Interviewer: The target is a prolyl 4-hydroxylase alpha subunit Fe(2+) 2OG dioxygenase domain-containing protein from Pseudomonadota.

Target sequence: MEYKYKEIKNFLPKEQFKSLQDLIFSNTFPWFFQPHQTKDDGYFMSHNFFYNNKPNSIFYEDYIVSIIQKLKVNMVSEVRANLLFKTKKHIQSEFHVDKPFYCKTALLYVNTNNGHTLLKNKIKIKAEENKLLIIDTKTPHAAVSQTDKDRRIVINFNYL

Starting nanobody: QVQLVESGGGLVQAGGSLRLSCAASGATSSINSYTWFRQAPGKEREFVAAVNRFDGRTTYLPSVKGRFTISRDNAKNTVYLQMSSLKPEDTAVYYCGGGRLFGRTDPDYVSYWGQGTQVTVSS

Structure prediction before any mutation:
Amino acid sequence: MEYKYKEIKNFLPKEQFKSLQDLIFSNTFPWFFQPHQTKDDGYFMSHNFFYNNKPNSIFYEDYIVSIIQKLKVNMVSEVRANLLFKTKKHIQSEFHVDKPFYCKTALLYVNTNNGHTLLKNKIKIKAEENKLLIIDTKTPHAAVSQTDKDRRIVINFNYL
Amino acid sequence: QVQLVESGGGLVQAGGSLRLSCAASGATSSINSYTWFRQAPGKEREFVAAVNRFDGRTTYLPSVKGRFTISRDNAKNTVYLQMSSLKPEDTAVYYCGGGRLFGRTDPDYVSYWGQGTQVTVSS
């Protein structure tokens, strides 16, 4: 089975990316506890920027809209940052798709770490800061946790 | 630590022009928006103009729109306020501000302040 995907390194201009990274790692950035996505996943934290056809964060307009414009999005379904905690060993989450309807999924890696995104056809996508991974929504994927950094942060864009 | 240093203030006759500069240095990754505020004696700090550091959006106090232009030079970490058609009521200390959110007129949203530069407009 073959899945289409695209990786774009150094996706945002360097200083813009560092500004986004600074926000997300700051003590003032709110994170919300999320229980398991599936029964085999650990807990994680999230920050929802956009959901249900409206902004859900005071940071949406100033930090996310320019990214959406760069992606040339027709309609945004959701924008959410997810934070995974460090584990002693690499732990793979269950394979999933983000949305029950057909759209595009883009993952922006906020920090470099030794975890990765695993596509169901066994392709490993390294967590490299300022890299964008684009897949269609029907591409099953899983997170593989990191052992080297306290936090692994990825911003998920689901759009048409 | 972020430092903001204003320059370019001075005395000018009504109808004249001045260009203010604000140089940012240090850990500027915490700045997403540059803002100018002003404060006349006995008054609160008043929003004047803002520019988003990365997408270039601008917004202005209505009374200065069309007369003042904010701009930025990201390579120099510098923001400018070009002031034209100056009036005596523009007399104030002008402060450069930096923060994460664009266009907020409440000074409490500003994370970093410069020392201010005096602009005096004579009749």

All structures and outcomes here are computed predictions, not experimental measurements.

The first trial is R100M, in the binder's CDR3, numbering sequentially along each chain. What happens?

Designer: Predicted affinity decreases sharply. R100 rests against target D22, L23 and Y63, forming a salt bridge with D22. Methionine is long but uncharged, and the variant has no reliable pose, suggesting that the charge matters.

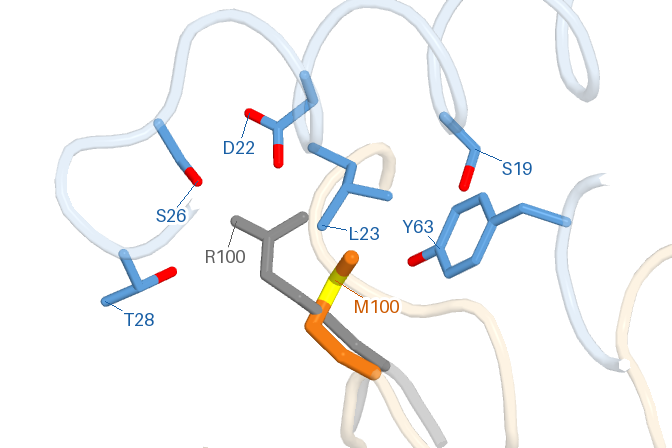
R100M overlaid on the parent pose, with the old side chain gray, the new orange, and target S19, D22, L23, S26, T28 and Y63 blue. These views use one predicted model apiece and draw its polar contacts as dashes; a bond that most other predictions lack is treated as absent in the text.

Interviewer: What about F54D, in CDR2?

Designer: It comes out far behind in the prediction. F54 lies against the target's helical residues E15, Q16 and S19. Aspartate removes that broad ring and may repel E15; no convincing complex emerges.

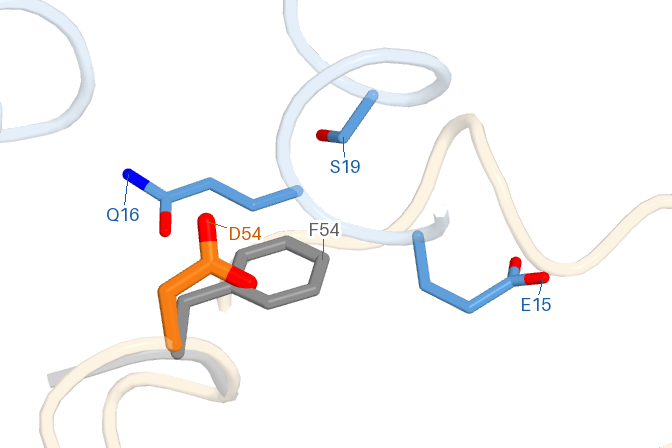
F54D overlaid on the parent pose, beside target E15, Q16 and S19.

Interviewer: And R104E, in CDR3?

Designer: There is a large decrease in predicted affinity. R104 only grazes target I58, so its contacts don't explain why the pose becomes uncertain. Reversing the charge may be costly near an acidic site.

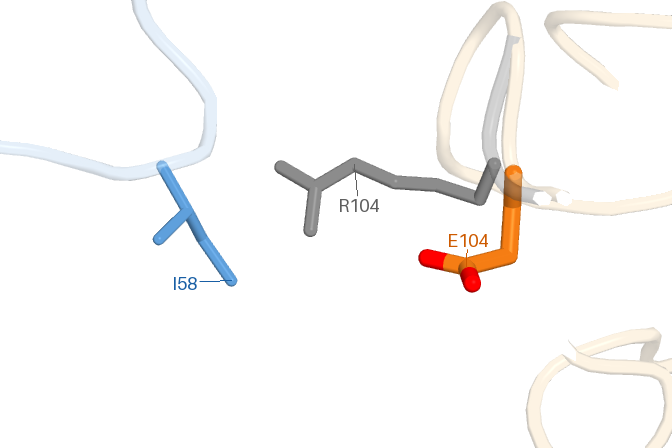
R104E overlaid on the parent pose, beside target I58.

Interviewer: How does L101E fare?

Designer: The prediction puts it far behind. L101 nestles against I58 and F59 in a target loop. Glutamate probably suits that hydrophobic patch poorly, and the binder cannot be placed with confidence.

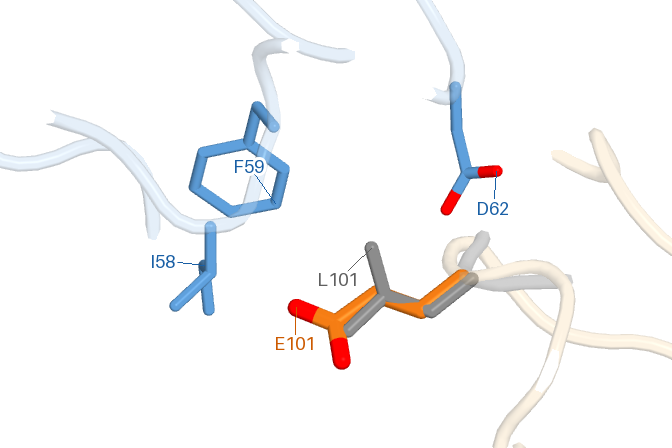
L101E overlaid on the parent pose, beside target I58, F59 and D62.

Interviewer: What does S30R/F54M do, across CDR1 and CDR2?

Designer: Predicted affinity decreases greatly. R30 leans on target D22, which serine only brushed, while M54 keeps target E15 and Q16 but loses S19. Binder S29 gains a backbone hydrogen bond to S19 and binder R53 settles against E15, yet R100 loses its salt bridge. The losses may outweigh the gains, though neither mutation can be singled out.

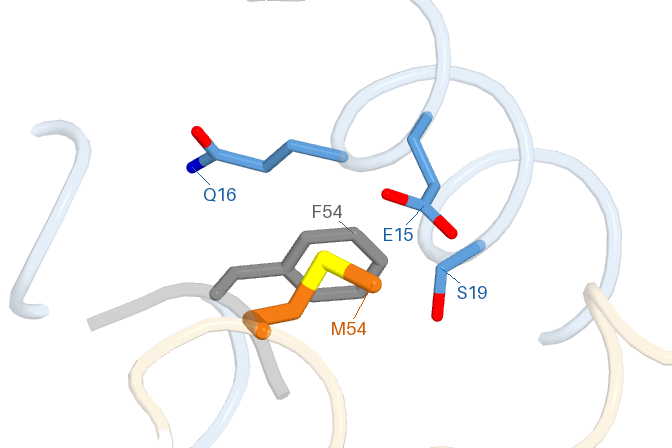
F54M beside target E15, Q16 and S19.

Interviewer: And R100P?

Designer: It comes out far behind in the prediction. Arginine's contacts with target D22, L23 and Y63 give way to an uncertain pose. Proline lacks both charge and reach, and may also distort the loop.

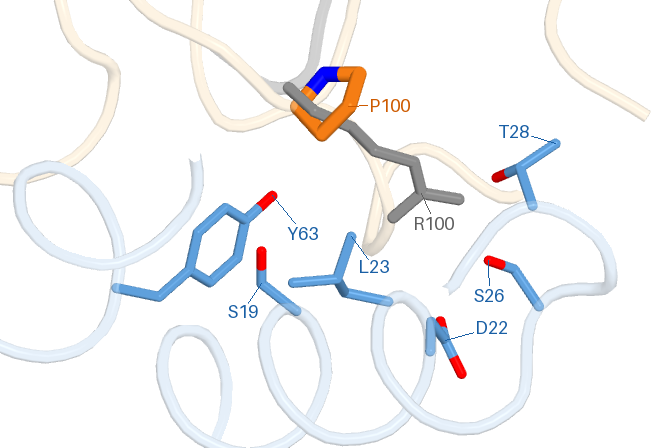
R100P beside target S19, D22, L23, S26, T28 and Y63.

Interviewer: What happens with F102N/D108S, both in CDR3?

Designer: Predicted affinity increases, and this becomes the parent sequence. N102 keeps phenylalanine's backbone hydrogen bond to target D62, and position 108 has no lasting target contact before or after. Binder N52 gains a hydrogen bond to D62's backbone, which may help, but the credit belongs to the pair.

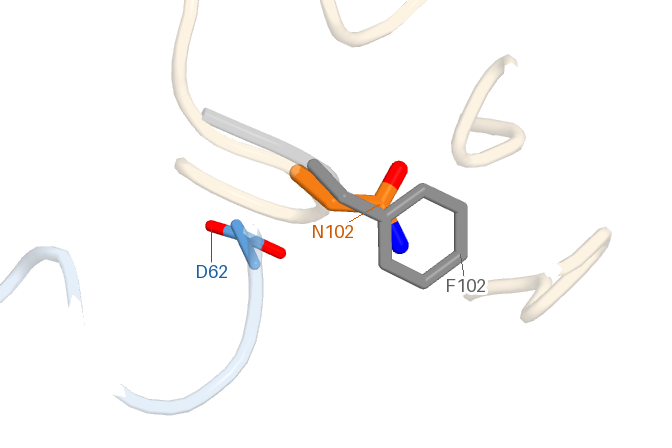
F102N beside target D62.

Interviewer: On that parent, what about R100H/R104Y?

Designer: The pair lands far behind in the prediction. No dependable pose replaces R100's salt bridge to target D22 or R104's light touch on target I58. Histidine is shorter and mostly neutral, and tyrosine is uncharged, so either could be responsible.

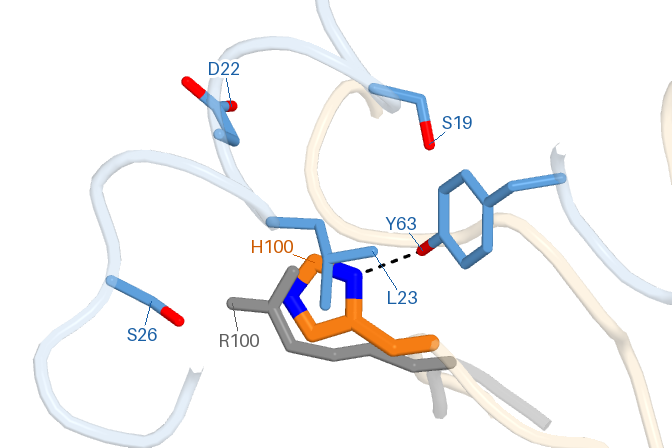
R100H beside target S19, D22, L23, S26 and Y63.

Interviewer: And R57H/R100K?

Designer: Predicted affinity decreases steeply. In the parent, CDR2's R57 hydrogen-bonds to target E61's backbone and forms a salt bridge with D62, while R100 pairs with D22. The variant's placement is unreliable. Histidine largely gives up the charge, and lysine lacks arginine's flat, multiply hydrogen-bonding tip; both could matter.

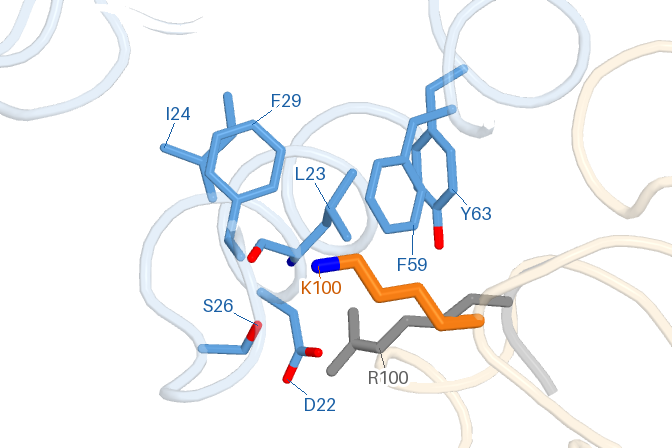
R100K overlaid on the parent pose, with target residues including D22, L23 and Y63.

Interviewer: How does N102Y compare?

Designer: It comes out far behind in the prediction. The backbone hydrogen bond to target D62 survives, but binder S29 loses one to target D22. A bulky ring may disturb the fit indirectly; the local contacts don't explain so large a change.

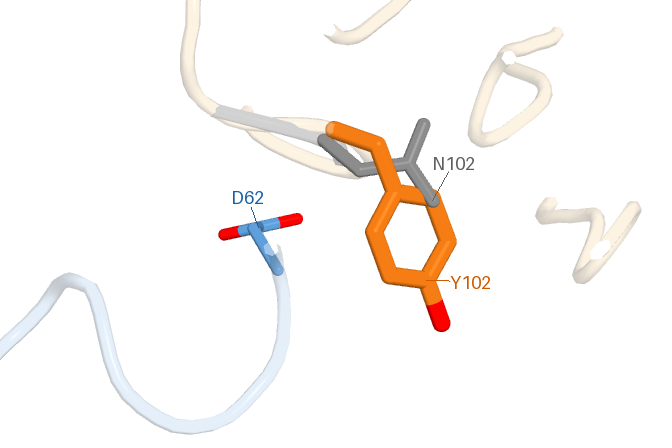
N102Y beside target D62.

Interviewer: What about R104Y alone?

Designer: Predicted affinity decreases markedly. Tyrosine makes fuller contact with target I58 than arginine, but the binder shifts and its S29 loses the hydrogen bond to target D22. Both replacements at 104 remove a positive charge, which may be their shared problem. This also means R100H cannot be assigned the earlier pair's loss.

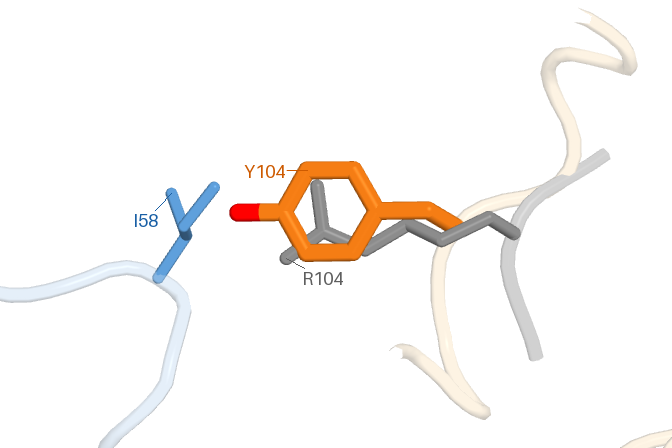
R104Y beside target I58.

Interviewer: And L101K?

Designer: The prediction leaves it far behind. Leucine's fit against target I58 and F59 gives way to no clear pose. With both charges faring poorly here, the patch probably needs a hydrophobic partner.

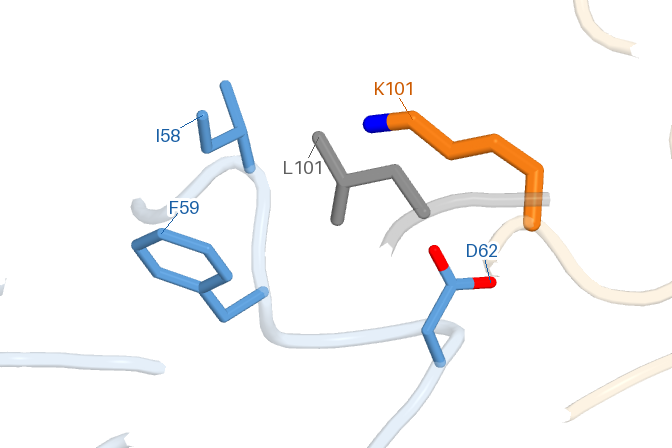
L101K overlaid on the parent pose, beside target I58, F59 and D62.

Interviewer: What does D55R do, in CDR2?

Designer: It comes out ahead in the prediction and joins the parent sequence. Aspartate only skims target E61 and S66. Arginine forms a salt bridge with E61, hydrogen-bonds to its backbone and rests on target V65, plausibly turning repulsion into attraction. Binder N52's hydrogen bond also moves from target D62's backbone to its side chain.

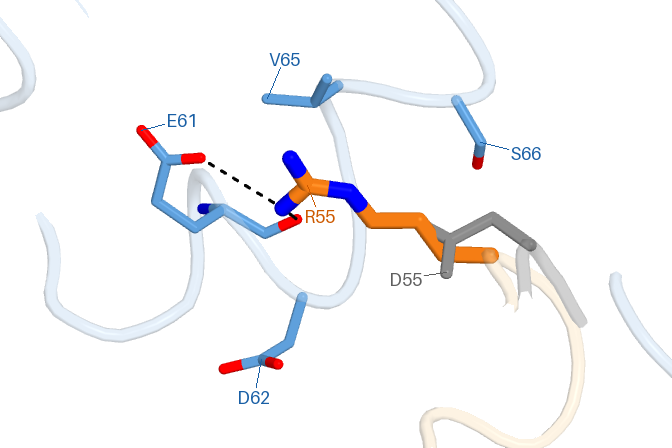
D55R beside target E61, D62, V65 and S66.

Interviewer: How about F54Y?

Designer: Predicted affinity decreases. The ring stays against target E15 and Q16, and tyrosine adds a hydrogen bond to E15's backbone, but contact with S19 goes. On the binder, N32 loses its hydrogen bond to S19, R53 its salt bridge with E15, and R100 its packing against D22. One added hydroxyl seems to unsettle several neighbors.

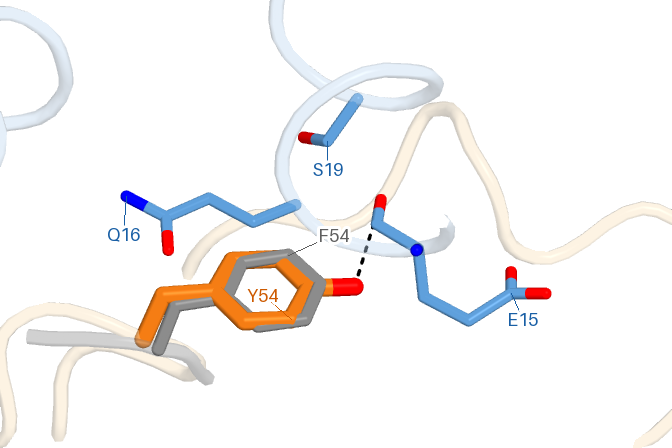
F54Y beside target E15, Q16 and S19.

Interviewer: And S29Y/S30R, in CDR1?

Designer: Predicted affinity is about unchanged, so the parent sequence stays. Y29 keeps serine's contact with target K18, reaches D22, and adds backbone hydrogen bonds to E15 and S19. R30, like serine, hardly meets D22. Binder T28, N52 and R53 gain contacts too, but R100 loses packing against target D22, and L101 against D62. Gains and losses apparently cancel.

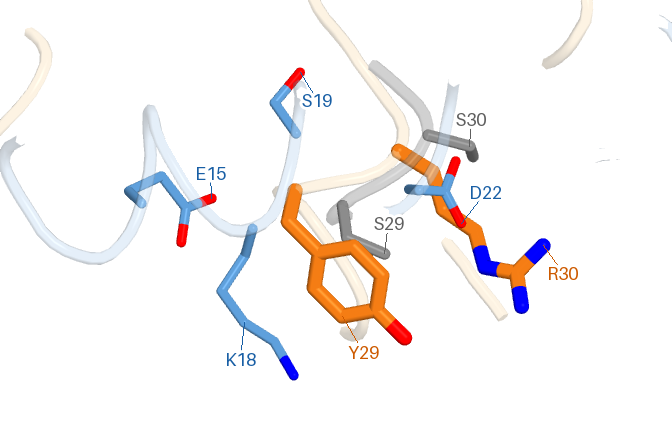
S29Y/S30R beside target E15, K18, S19 and D22.

Interviewer: What happens with N32Y/F54L?

Designer: It falls far behind in the prediction. CDR1's N32 hydrogen-bonds to target S19 and D62's backbone while touching Y63, and F54 covers target E15, Q16 and S19. The variant has no trustworthy pose. Tyrosine may crowd its site and leucine may cover less of the helix, but their effects aren't separable.

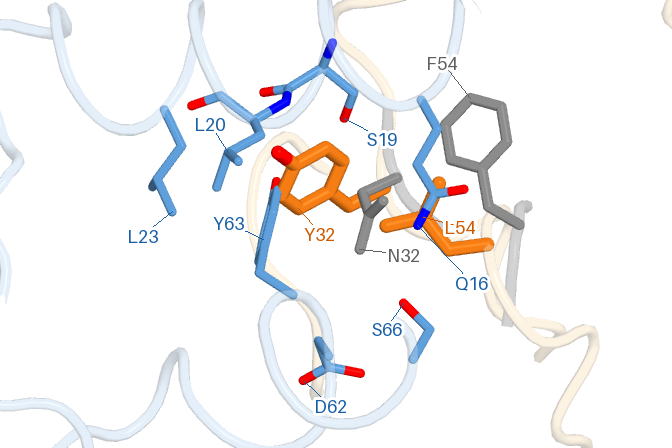
N32Y/F54L overlaid on the parent pose, with target residues including Q16, S19, D62 and Y63.

Interviewer: And S29L/R100K?

Designer: A large decrease in predicted affinity follows. The parent's S29 touches target K18 and its R100 engages D22, L23 and Y63, whereas the variant's placement is uncertain. Both pairs containing R100K fare poorly, hinting that charge alone is insufficient, though lysine is never tested by itself.

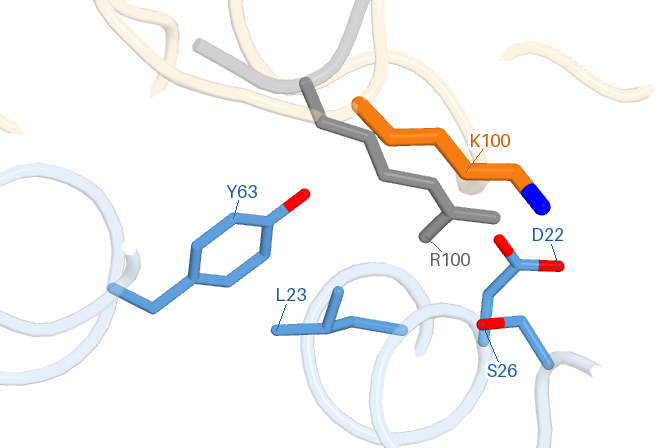
R100K overlaid on the parent pose, beside target D22, L23, S26 and Y63.

Interviewer: Which design is best overall?

Designer: D55R/F102N/D108S, which comes out far ahead of the start in the prediction, with a confidently modelled interface.

Its sequence: QVQLVESGGGLVQAGGSLRLSCAASGATSSINSYTWFRQAPGKEREFVAAVNRFRGRTTYLPSVKGRFTISRDNAKNTVYLQMSSLKPEDTAVYYCGGGRLNGRTDPSYVSYWGQGTQVTVSS

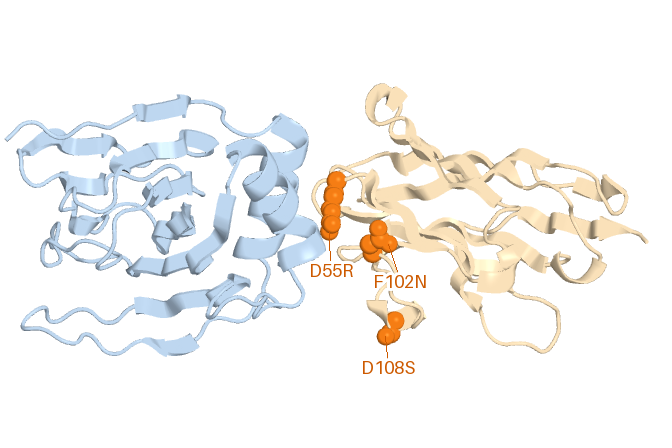
The final complex, with the target pale blue, the binder pale orange and the D55R/F102N/D108S side chains as orange spheres.

Interviewer: What does this target want from a binder?

Designer: The predictions favor arginines facing its acidic residues: binder R53 at E15, R55 at E61 and R100 at D22. They also favor hydrophobic contacts, with F54's plain aromatic ring on the target's E15, Q16 and S19, and L101 on its I58 and F59. Compact polar residues complete the interface, as binder N32, N52 and N102 hydrogen-bond with target D62, N102 through the backbone. Binder R104 is preferred despite its slight contact.

On the binder, the predictions argue against acids at 54, 55 or 104, either charge at 101, tyrosine at 54, 102 or 104, and replacing R100. Added contacts do not reliably increase predicted affinity when they displace existing ones.